# Editing a nanobody against ribosomal protein L22

The starting design was a 113-residue nanobody set against a helical face of 50S ribosomal protein L22 from an unclassified member of the Mycoplasmatales.

Target sequence: MESIIIKSSQIAISPQKLNLVAEIVRSTKEKGLYHSLKILSFLPKKGGRILFKLLQGVTKSLEKQKIENVYLRKIEINQGKVQKNIMYRAKGRADKIRKRYSLVKLYLTYA

Starting nanobody: QVQLQESGGGLVQPGGSLRLSCAASGTDSLSFLMGWYRQAPGKERELVASINVYDDTDYAESVEGRFTISRDNVKNTLYLQMNSLKPEDTAMYYCRDYYRNSWGQGTQVTVSS

Computed backbone of the complex, before any changes:
């Protein structure tokens, strides 16, 4: 059994939002990578497309392996950077806007 | 078992157009990631274009702006519209289902004056 770890750079989505999507995928991990991609493709959330595209990159590199034999074993989502911006509002007020990033690790194995 | 059958190749003059089709059978839907590859004599097989379930597309730099990948989920068919064809586009063109690692048998495209 061989394993692959995929690490992301900073992803522009909060860890809270991304983890909600990850929990759905974690509940089906025994059914293989193809099933994980199917579920992600049906989710109407930004996190679904983000995780799908990360896993899609893996499937493009697996020319010699059958995807149905690949399993997503673990998804780690950690907080990345926090970007602070200022947005001006009516009457001269200013709001502070925080943009949170996520760092993702994906653990895959070949069966 | 998914089977992929390409068609639409042929002989065409430089500057001409062809539309390749890849019909998928043995399944009720196209895979979440599909692509077109080509192989010229004496060269390695190279990616031409890919399309995913969100209609995100990728193209080889050599075909950007000239080729368009698309799919028809009702007919379970993948298309490659090839415009402004050049002699360098001469190759056997293959359809690929990435998730099943399935390939078609190929269709020949020849561009010559």
């Amino acid at each position: 059994m061989e394993s692959i770890i995929i690490k992301s750079s900073q992803i522009a989505i909060s860890p809270q939002k991304l983890n909600l999507v990850a929990e759905i995928v974690r509940s089906t991990k025994e059914k293989g990578l193809y099933h994980s991609l199917k579920i992600l493709s049906f989710l109407p959330k930004k996190g679904g497309r983000i995780l799908f595209k990360l896993l899609q990159g893996v499937t493009k590199s697996l020319e010699k392996q059958k995807i149905e034999n690949v399993y997503l074993r673990k998804i780690e989502i950690n907080q990345g950077k926090v970007q602070k911006n200022i947005m001006y509002r009516a009457k001269g007020r200013a709001d502070k806007i925080r943009k949170r990033y996520s760092l993702v690790k994906l653990y895959l194995t070949y069966a | 078992q998914v089977q992929l059958q390409e068609s639409g190749g042929g002989l065409v003059q430089p500057g001409g157009s062809l539309r390749l089709s890849c019909a998928a059978s043995g399944t009720d839907s196209l895979s979440f990631l599909m692509g077109w590859y080509r192989q010229a004599p004496g060269k390695e097989r190279e990616l031409v274009a890919s399309i995913n379930v969100y209609d995100d597309t990728d193209y080889a730099e050599s075909v950007e702006g000239r080729f368009t990948i698309s799919r028809d989920n009702v007919k379970n068919t993948l298309y490659l519209q090839m415009n402004s064809l050049k002699p360098e586009d001469t190759a056997m063109y293959y359809c690929r289902d990435y998730y099943r690692n399935s390939w078609g048998q190929g269709t020949q495209v020849t561009v010559s004056s």

Residues are numbered sequentially along each chain, without an antibody scheme. All structures and binding changes here were predicted by computer, and none was measured.

All three binding loops reached the target. The binder's Phe32 (CDR1), Val53 and Tyr54 (CDR2), and Tyr99 (CDR3) covered a largely hydrophobic patch that included the target's Tyr34, Leu37, Phe52 and Ile67. Nearby, the binder's Asn52 hydrogen-bonded to the target's Gln56, while its Asp56 and Asp58 formed salt bridges with the target's Arg49, Lys53 and Lys60.

## S29E + Y99F

In the starting design, the binder's Ser29 had no stable contact, and Tyr99 lay against the target's Tyr34 and Ile67. Computed binding went up, making this mutant the running best.

Phe99 added the target's Leu37 and Thr59, while Glu29 only grazed Tyr34. Dropping a hydroxyl may have suited the greasy patch, though neither edit was tested alone. The gain came despite the binder's Asp56 losing its bridge to Lys53.

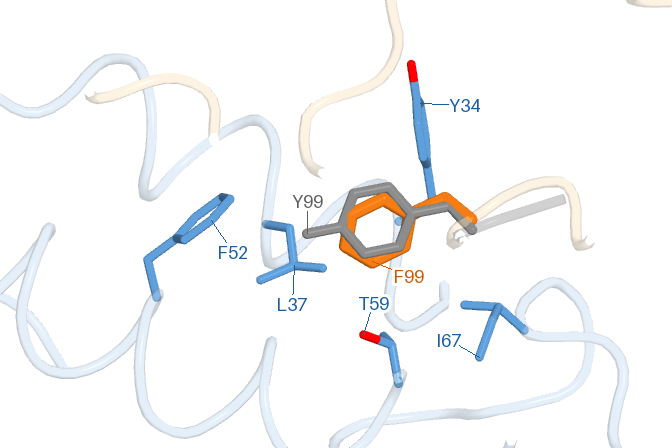
Y99F near the target's Tyr34, Leu37, Thr59 and Ile67, with the old side chain gray, the new one orange and target residues blue. The close-ups each come from a single predicted structure, whose polar contacts are dashed; the text follows the consensus of the predictions, so the two can differ.

## D56Y + Y98D

The binder's Asp56 paired with the target's Arg49 and touched Lys53, and Tyr98 rested on the target's Lys60. Computed binding went down sharply, so both edits were dropped.

No reliable pose emerged. Tyrosine cannot form a salt bridge and aspartate offers little packing surface, so either edit could have hurt.

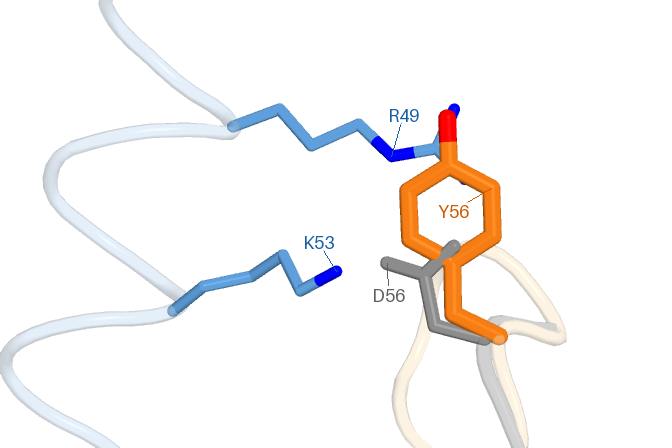
D56Y laid onto the earlier design's pose, beside the target's Arg49 and Lys53.

## F32L + Y54F + D55G

The binder's Phe32 sat among the target's Tyr34, Leu37, Lys38 and Phe52. Tyr54 lay on the target's Arg49 and Phe52 and hydrogen-bonded to Leu40's backbone, while Asp55 had no lasting partner. With these edits computed binding rose, and the mutant became the running best.

Leu32 kept all four neighbors. Phe54 gave up the hydrogen bond but added the target's Ser41, Gly55 stayed clear, and Glu29 gained a salt bridge to the target's Lys38. Slimmer side chains may have let the loops settle closer, but the credit cannot be divided.

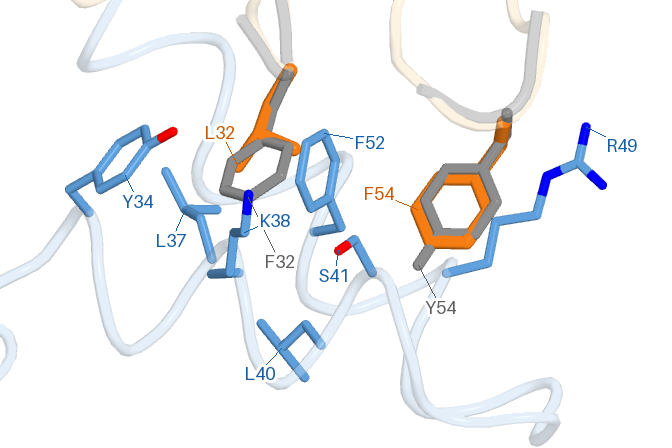
F32L and Y54F among the target's Tyr34, Leu37, Lys38, Leu40, Ser41, Arg49 and Phe52.

## Y98I

The binder's Tyr98 leaned on the target's Lys60. Swapping it for isoleucine sent computed binding up and gave a new running best.

Ile98 packed against the target's Thr59 instead, and the binder's Asp56 regained its bridge to Lys53. The binder's Leu33 and Ser50 both lost touch with Lys60. A compact, nonpolar side chain probably allowed a better fit, worth more than those contacts.

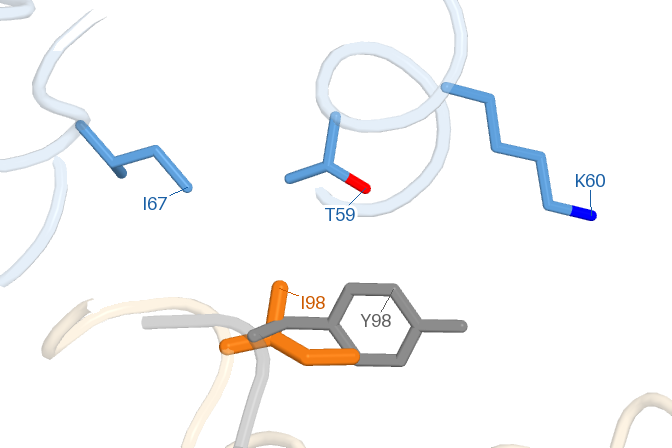
Y98I with the target's Thr59, Lys60 and Ile67.

## N52G

The binder's Asn52 touched the target's Phe52 and hydrogen-bonded to its Gln56. Computed binding fell steeply, and the edit was discarded.

The mutant could not be placed with confidence. Glycine removes the side chain behind both contacts and may also loosen CDR2.

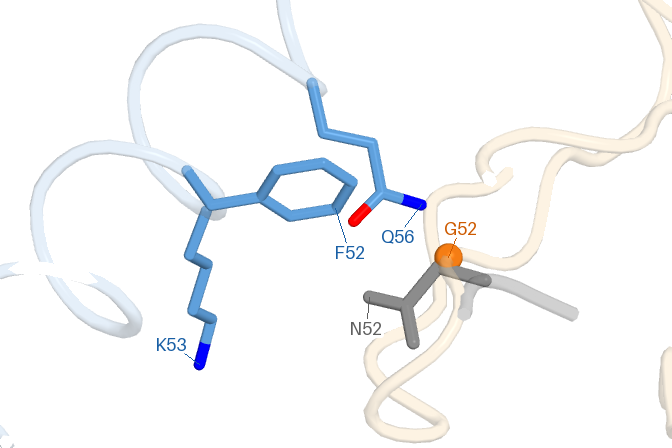
N52G beside the target's Phe52, Lys53 and Gln56.

## F54N + D56E

The binder's Phe54 covered the target's Ser41, Arg49 and Phe52, and Asp56 bridged to Arg49 and Lys53. A large drop in computed binding left the running best unchanged.

The pose was uncertain. Asparagine lacks the broad nonpolar face of a ring, and glutamate, though still negative, may have held its charge too far out.

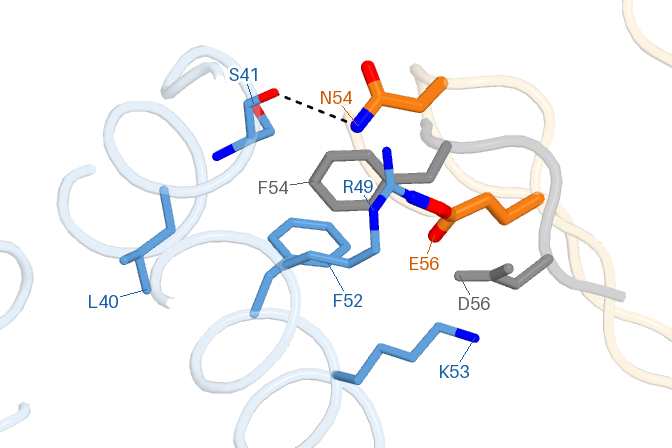
F54N and D56E near the target's Leu40, Ser41, Arg49, Phe52 and Lys53.

## L32Y + F99H

The binder's Leu32 and Phe99 shared the target's Tyr34 and Leu37. Leu32 also met the target's Lys38 and Phe52, and Phe99 reached its Gln56, Thr59 and Ile67. Computed binding went far down, and neither edit was kept.

No dependable complex was predicted. Both edits put polar atoms into a greasy region, a plausible cause.

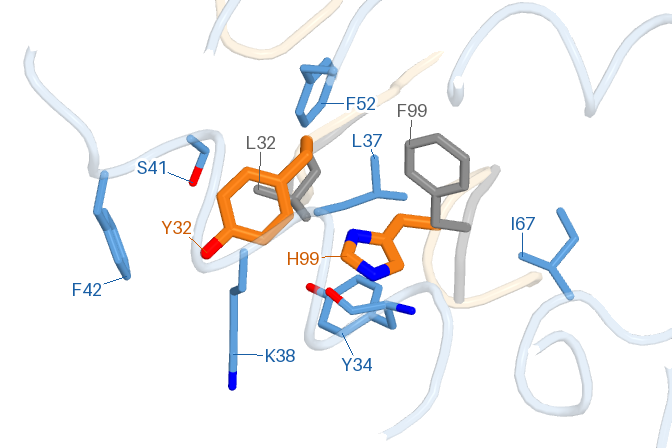
F99H and L32Y laid onto the earlier design's pose, near the target's Tyr34, Leu37, Phe52 and Ile67.

## L32S + F54Y

The binder's Leu32 and Phe54 both packed against the target's Phe52. This mutant was set aside after a heavy fall in computed binding.

Again there was no trustworthy pose. Tyr54 had been tolerated in earlier designs, so suspicion falls on Ser32, which is small and polar, although it was not isolated.

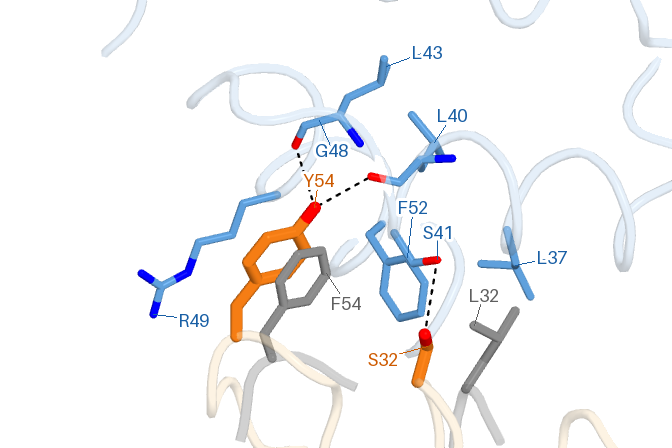
F54Y and L32S near the target's Leu37, Leu40, Ser41, Arg49 and Phe52.

## N52D

This edit put a charge on the binder's Asn52, which met the target's Phe52 and Gln56. Computed binding went down, and asparagine stayed.

Asp52 kept the hydrogen bond to Gln56 and gained a salt bridge to the target's Lys53, but stopped packing on the target's Phe52. The new bridge perhaps failed to repay the cost of stripping water from a charge beside that ring.

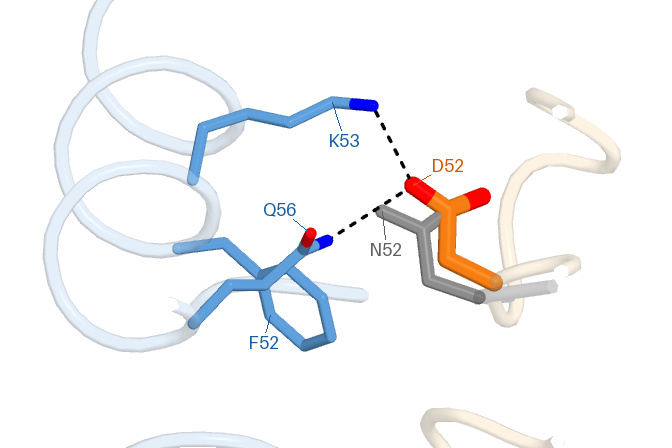
N52D with the target's Phe52, Lys53 and Gln56.

## L32R + D58T

The binder's Leu32 sat in the patch around the target's Leu37 and Phe52, while Asp58 only brushed the target's Lys60. Computed binding dropped a long way, so the running best stood.

The pose shifted. Arg32 lay on the target's Ser41 and Phe42, hydrogen-bonding to Ser41's backbone, and Thr58 touched the target's Gln56. The binder lost its bridges to Lys38 and Lys53, along with Val53's contact with the target's Phe52. A long, positive side chain probably could not stay in the patch.

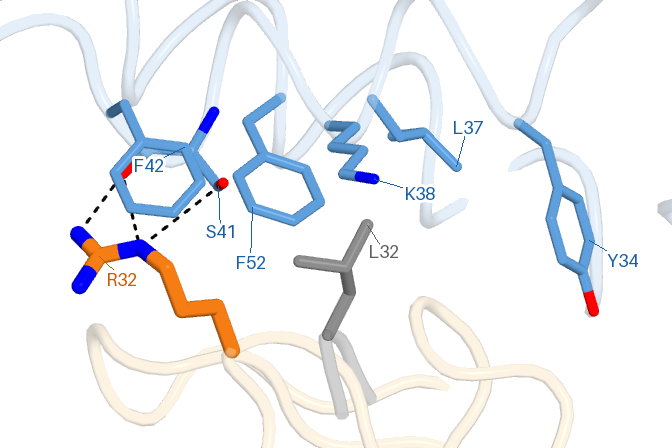
L32R among the target's Tyr34, Leu37, Lys38, Ser41, Phe42 and Phe52.

## N52F + D56S

The binder's Asn52 hydrogen-bonded to the target's Gln56, and Asp56 held the target's Arg49 and Lys53. Down went computed binding, by a wide margin, and the edits were abandoned.

No convincing pose was found. Phenylalanine cannot make that hydrogen bond and serine has no charge, so CDR2 likely lost two polar anchors.

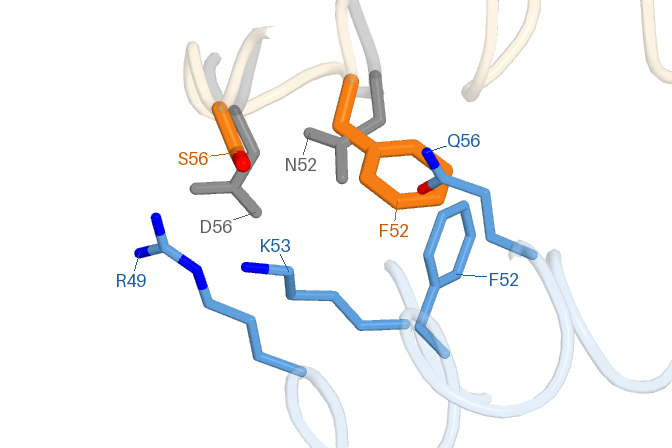
N52F and D56S laid onto the earlier design's pose, near the target's Arg49, Phe52, Lys53 and Gln56.

## E29Y + L33S

The binder's Glu29 paired with the target's Lys38, and Leu33 rested against the target's Gln56. Computed binding sank far below the running best, which was retained.

Tyr29 found no steady partner, and Ser33 hardly reached Gln56. Losing the salt bridge, the packing or both could explain the fall.

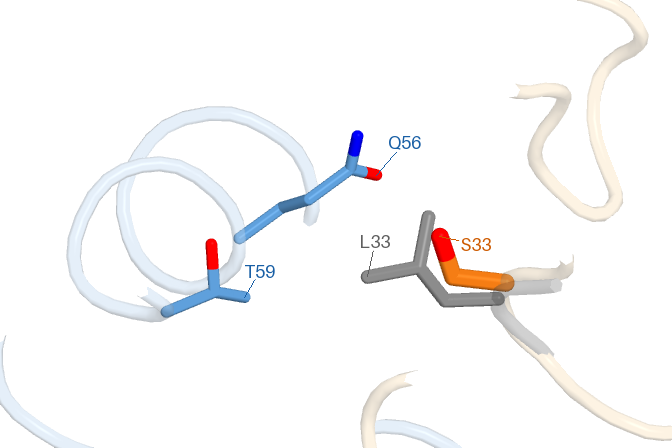
L33S beside the target's Gln56 and Thr59.

## D56Q + I98D

The binder's Asp56 bridged the target's Arg49 and Lys53, while Ile98 lay on Thr59. The mutant was rejected, with computed binding sharply down.

The new glutamine merely skimmed Lys53, and Asp98 scarcely met Thr59. Both bridges were gone, and a charge had replaced nonpolar packing, so each edit may have contributed.

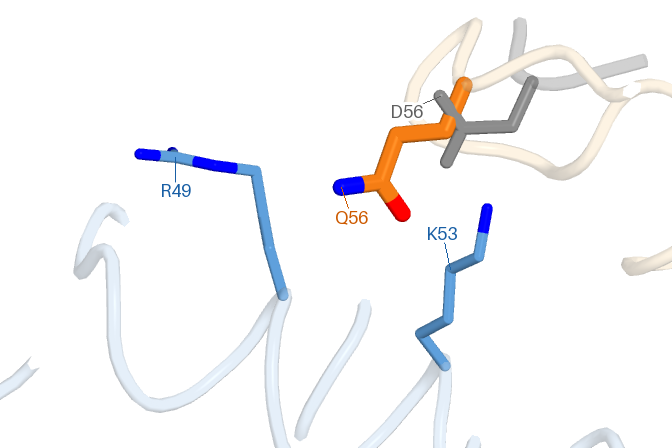
D56Q with the target's Arg49 and Lys53.

## L32F + L33Y + F54L

The binder's Leu32 and Phe54 flanked the target's Phe52, and Leu33 touched Gln56. Computed binding declined steeply, and none of the edits carried forward.

The prediction gave no firm pose. Phe32 had fitted the starting design, so the trouble may have been crowding beside Tyr33 or the loss of the ring at 54.

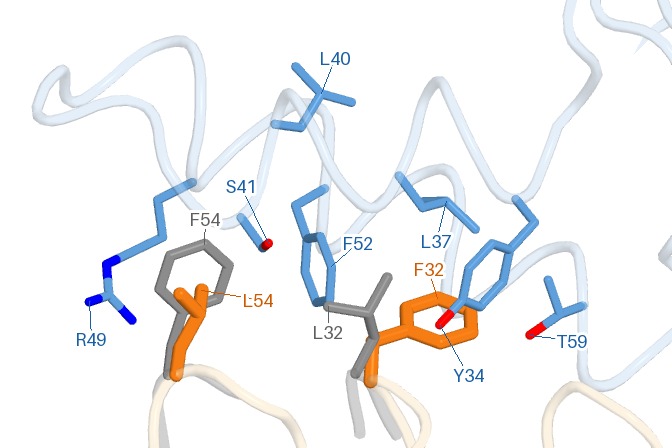
L32F and F54L near the target's Tyr34, Leu37, Ser41, Arg49 and Phe52.

## L30P + S31L

In CDR1, Leu30 just grazed the target's Tyr34, and Ser31 had no consistent contact. Computed binding went up, and this mutant took over as the running best.

Neither new residue touched the target steadily, so contacts do not explain the gain. Proline may have stiffened the loop in a useful shape.

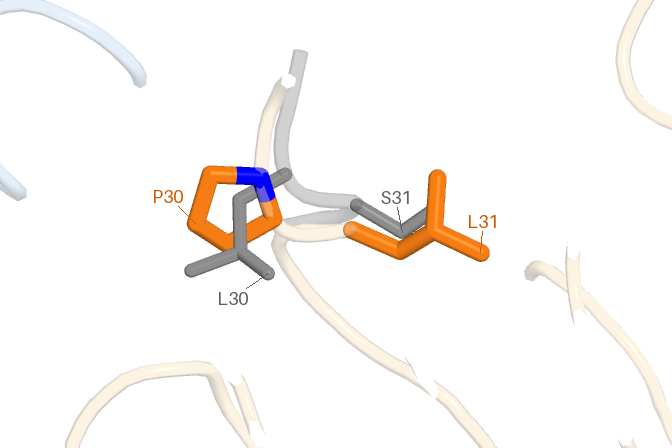
L30P and S31L, with no target residue close enough to be drawn.

## E29S + V53I + F54L

The binder's Glu29 bridged to the target's Lys38. Val53 and Phe54 lay on the target's Phe52, with Phe54 also meeting Ser41 and Arg49. Computed binding went down markedly, leaving the running best in place.

Ile53 and Leu54 kept the same partners, and Pro30 picked up contacts with the target's Tyr34 and Lys38, but Ser29 made no steady contact. The lost bridge may have mattered, and leucine may have covered its neighbors less well than a flat ring.

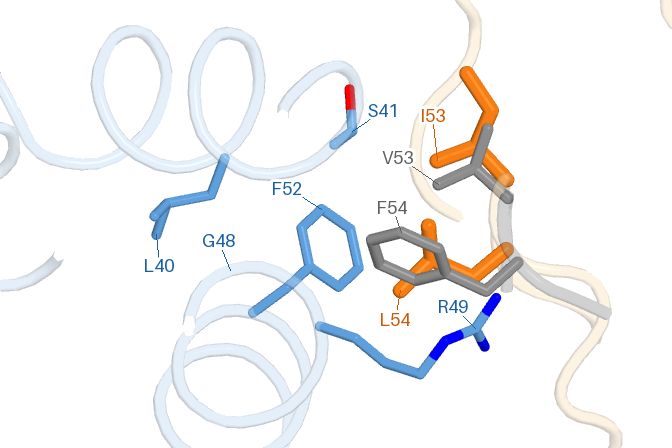
F54L and V53I near the target's Leu40, Ser41, Arg49 and Phe52.

## The best design and what the target wants

The best design carried S29E + L30P + S31L + F32L + Y54F + D55G + Y98I + Y99F. Its computed binding was far above the start's, and its interface was confidently predicted.

Final nanobody: QVQLQESGGGLVQPGGSLRLSCAASGTDEPLLLMGWYRQAPGKERELVASINVFGDTDYAESVEGRFTISRDNVKNTLYLQMNSLKPEDTAMYYCRDIFRNSWGQGTQVTVSS

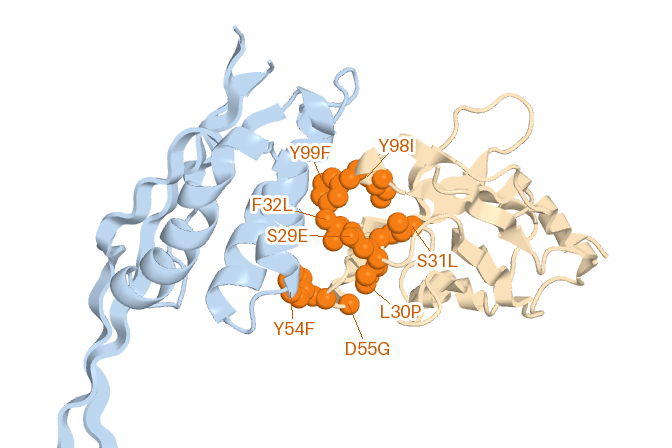
The final complex, with the target pale blue, the binder pale orange and side chains that differ from the start as orange spheres.

The predictions favor a nonpolar core of binder Leu32, Val53, Phe54 and Phe99 over the target's Tyr34, Leu37, Phe52 and Ile67. At its edges, the binder's Leu33 packs on the target's Gln56, and Arg100 on Tyr34. Around that core they favor neutral Asn52 for the hydrogen bond to the target's Gln56, Asp56 for its Arg49 and Lys53, and Glu29 for its Lys38. Isoleucine was preferred to tyrosine at binder position 98, although it was not among the final design's main contacts.

The predictions argue against polar or charged replacements at binder position 32, histidine at 99, losing the ring at 54, aspartate at 98, and replacing Asn52, Asp56 or Glu29. Only the preferences for Asn52 and Ile98 rest on single edits, so the others are less certain. Even on this lysine-rich face, the modelled results favor keeping the close packing over adding a salt bridge at its expense.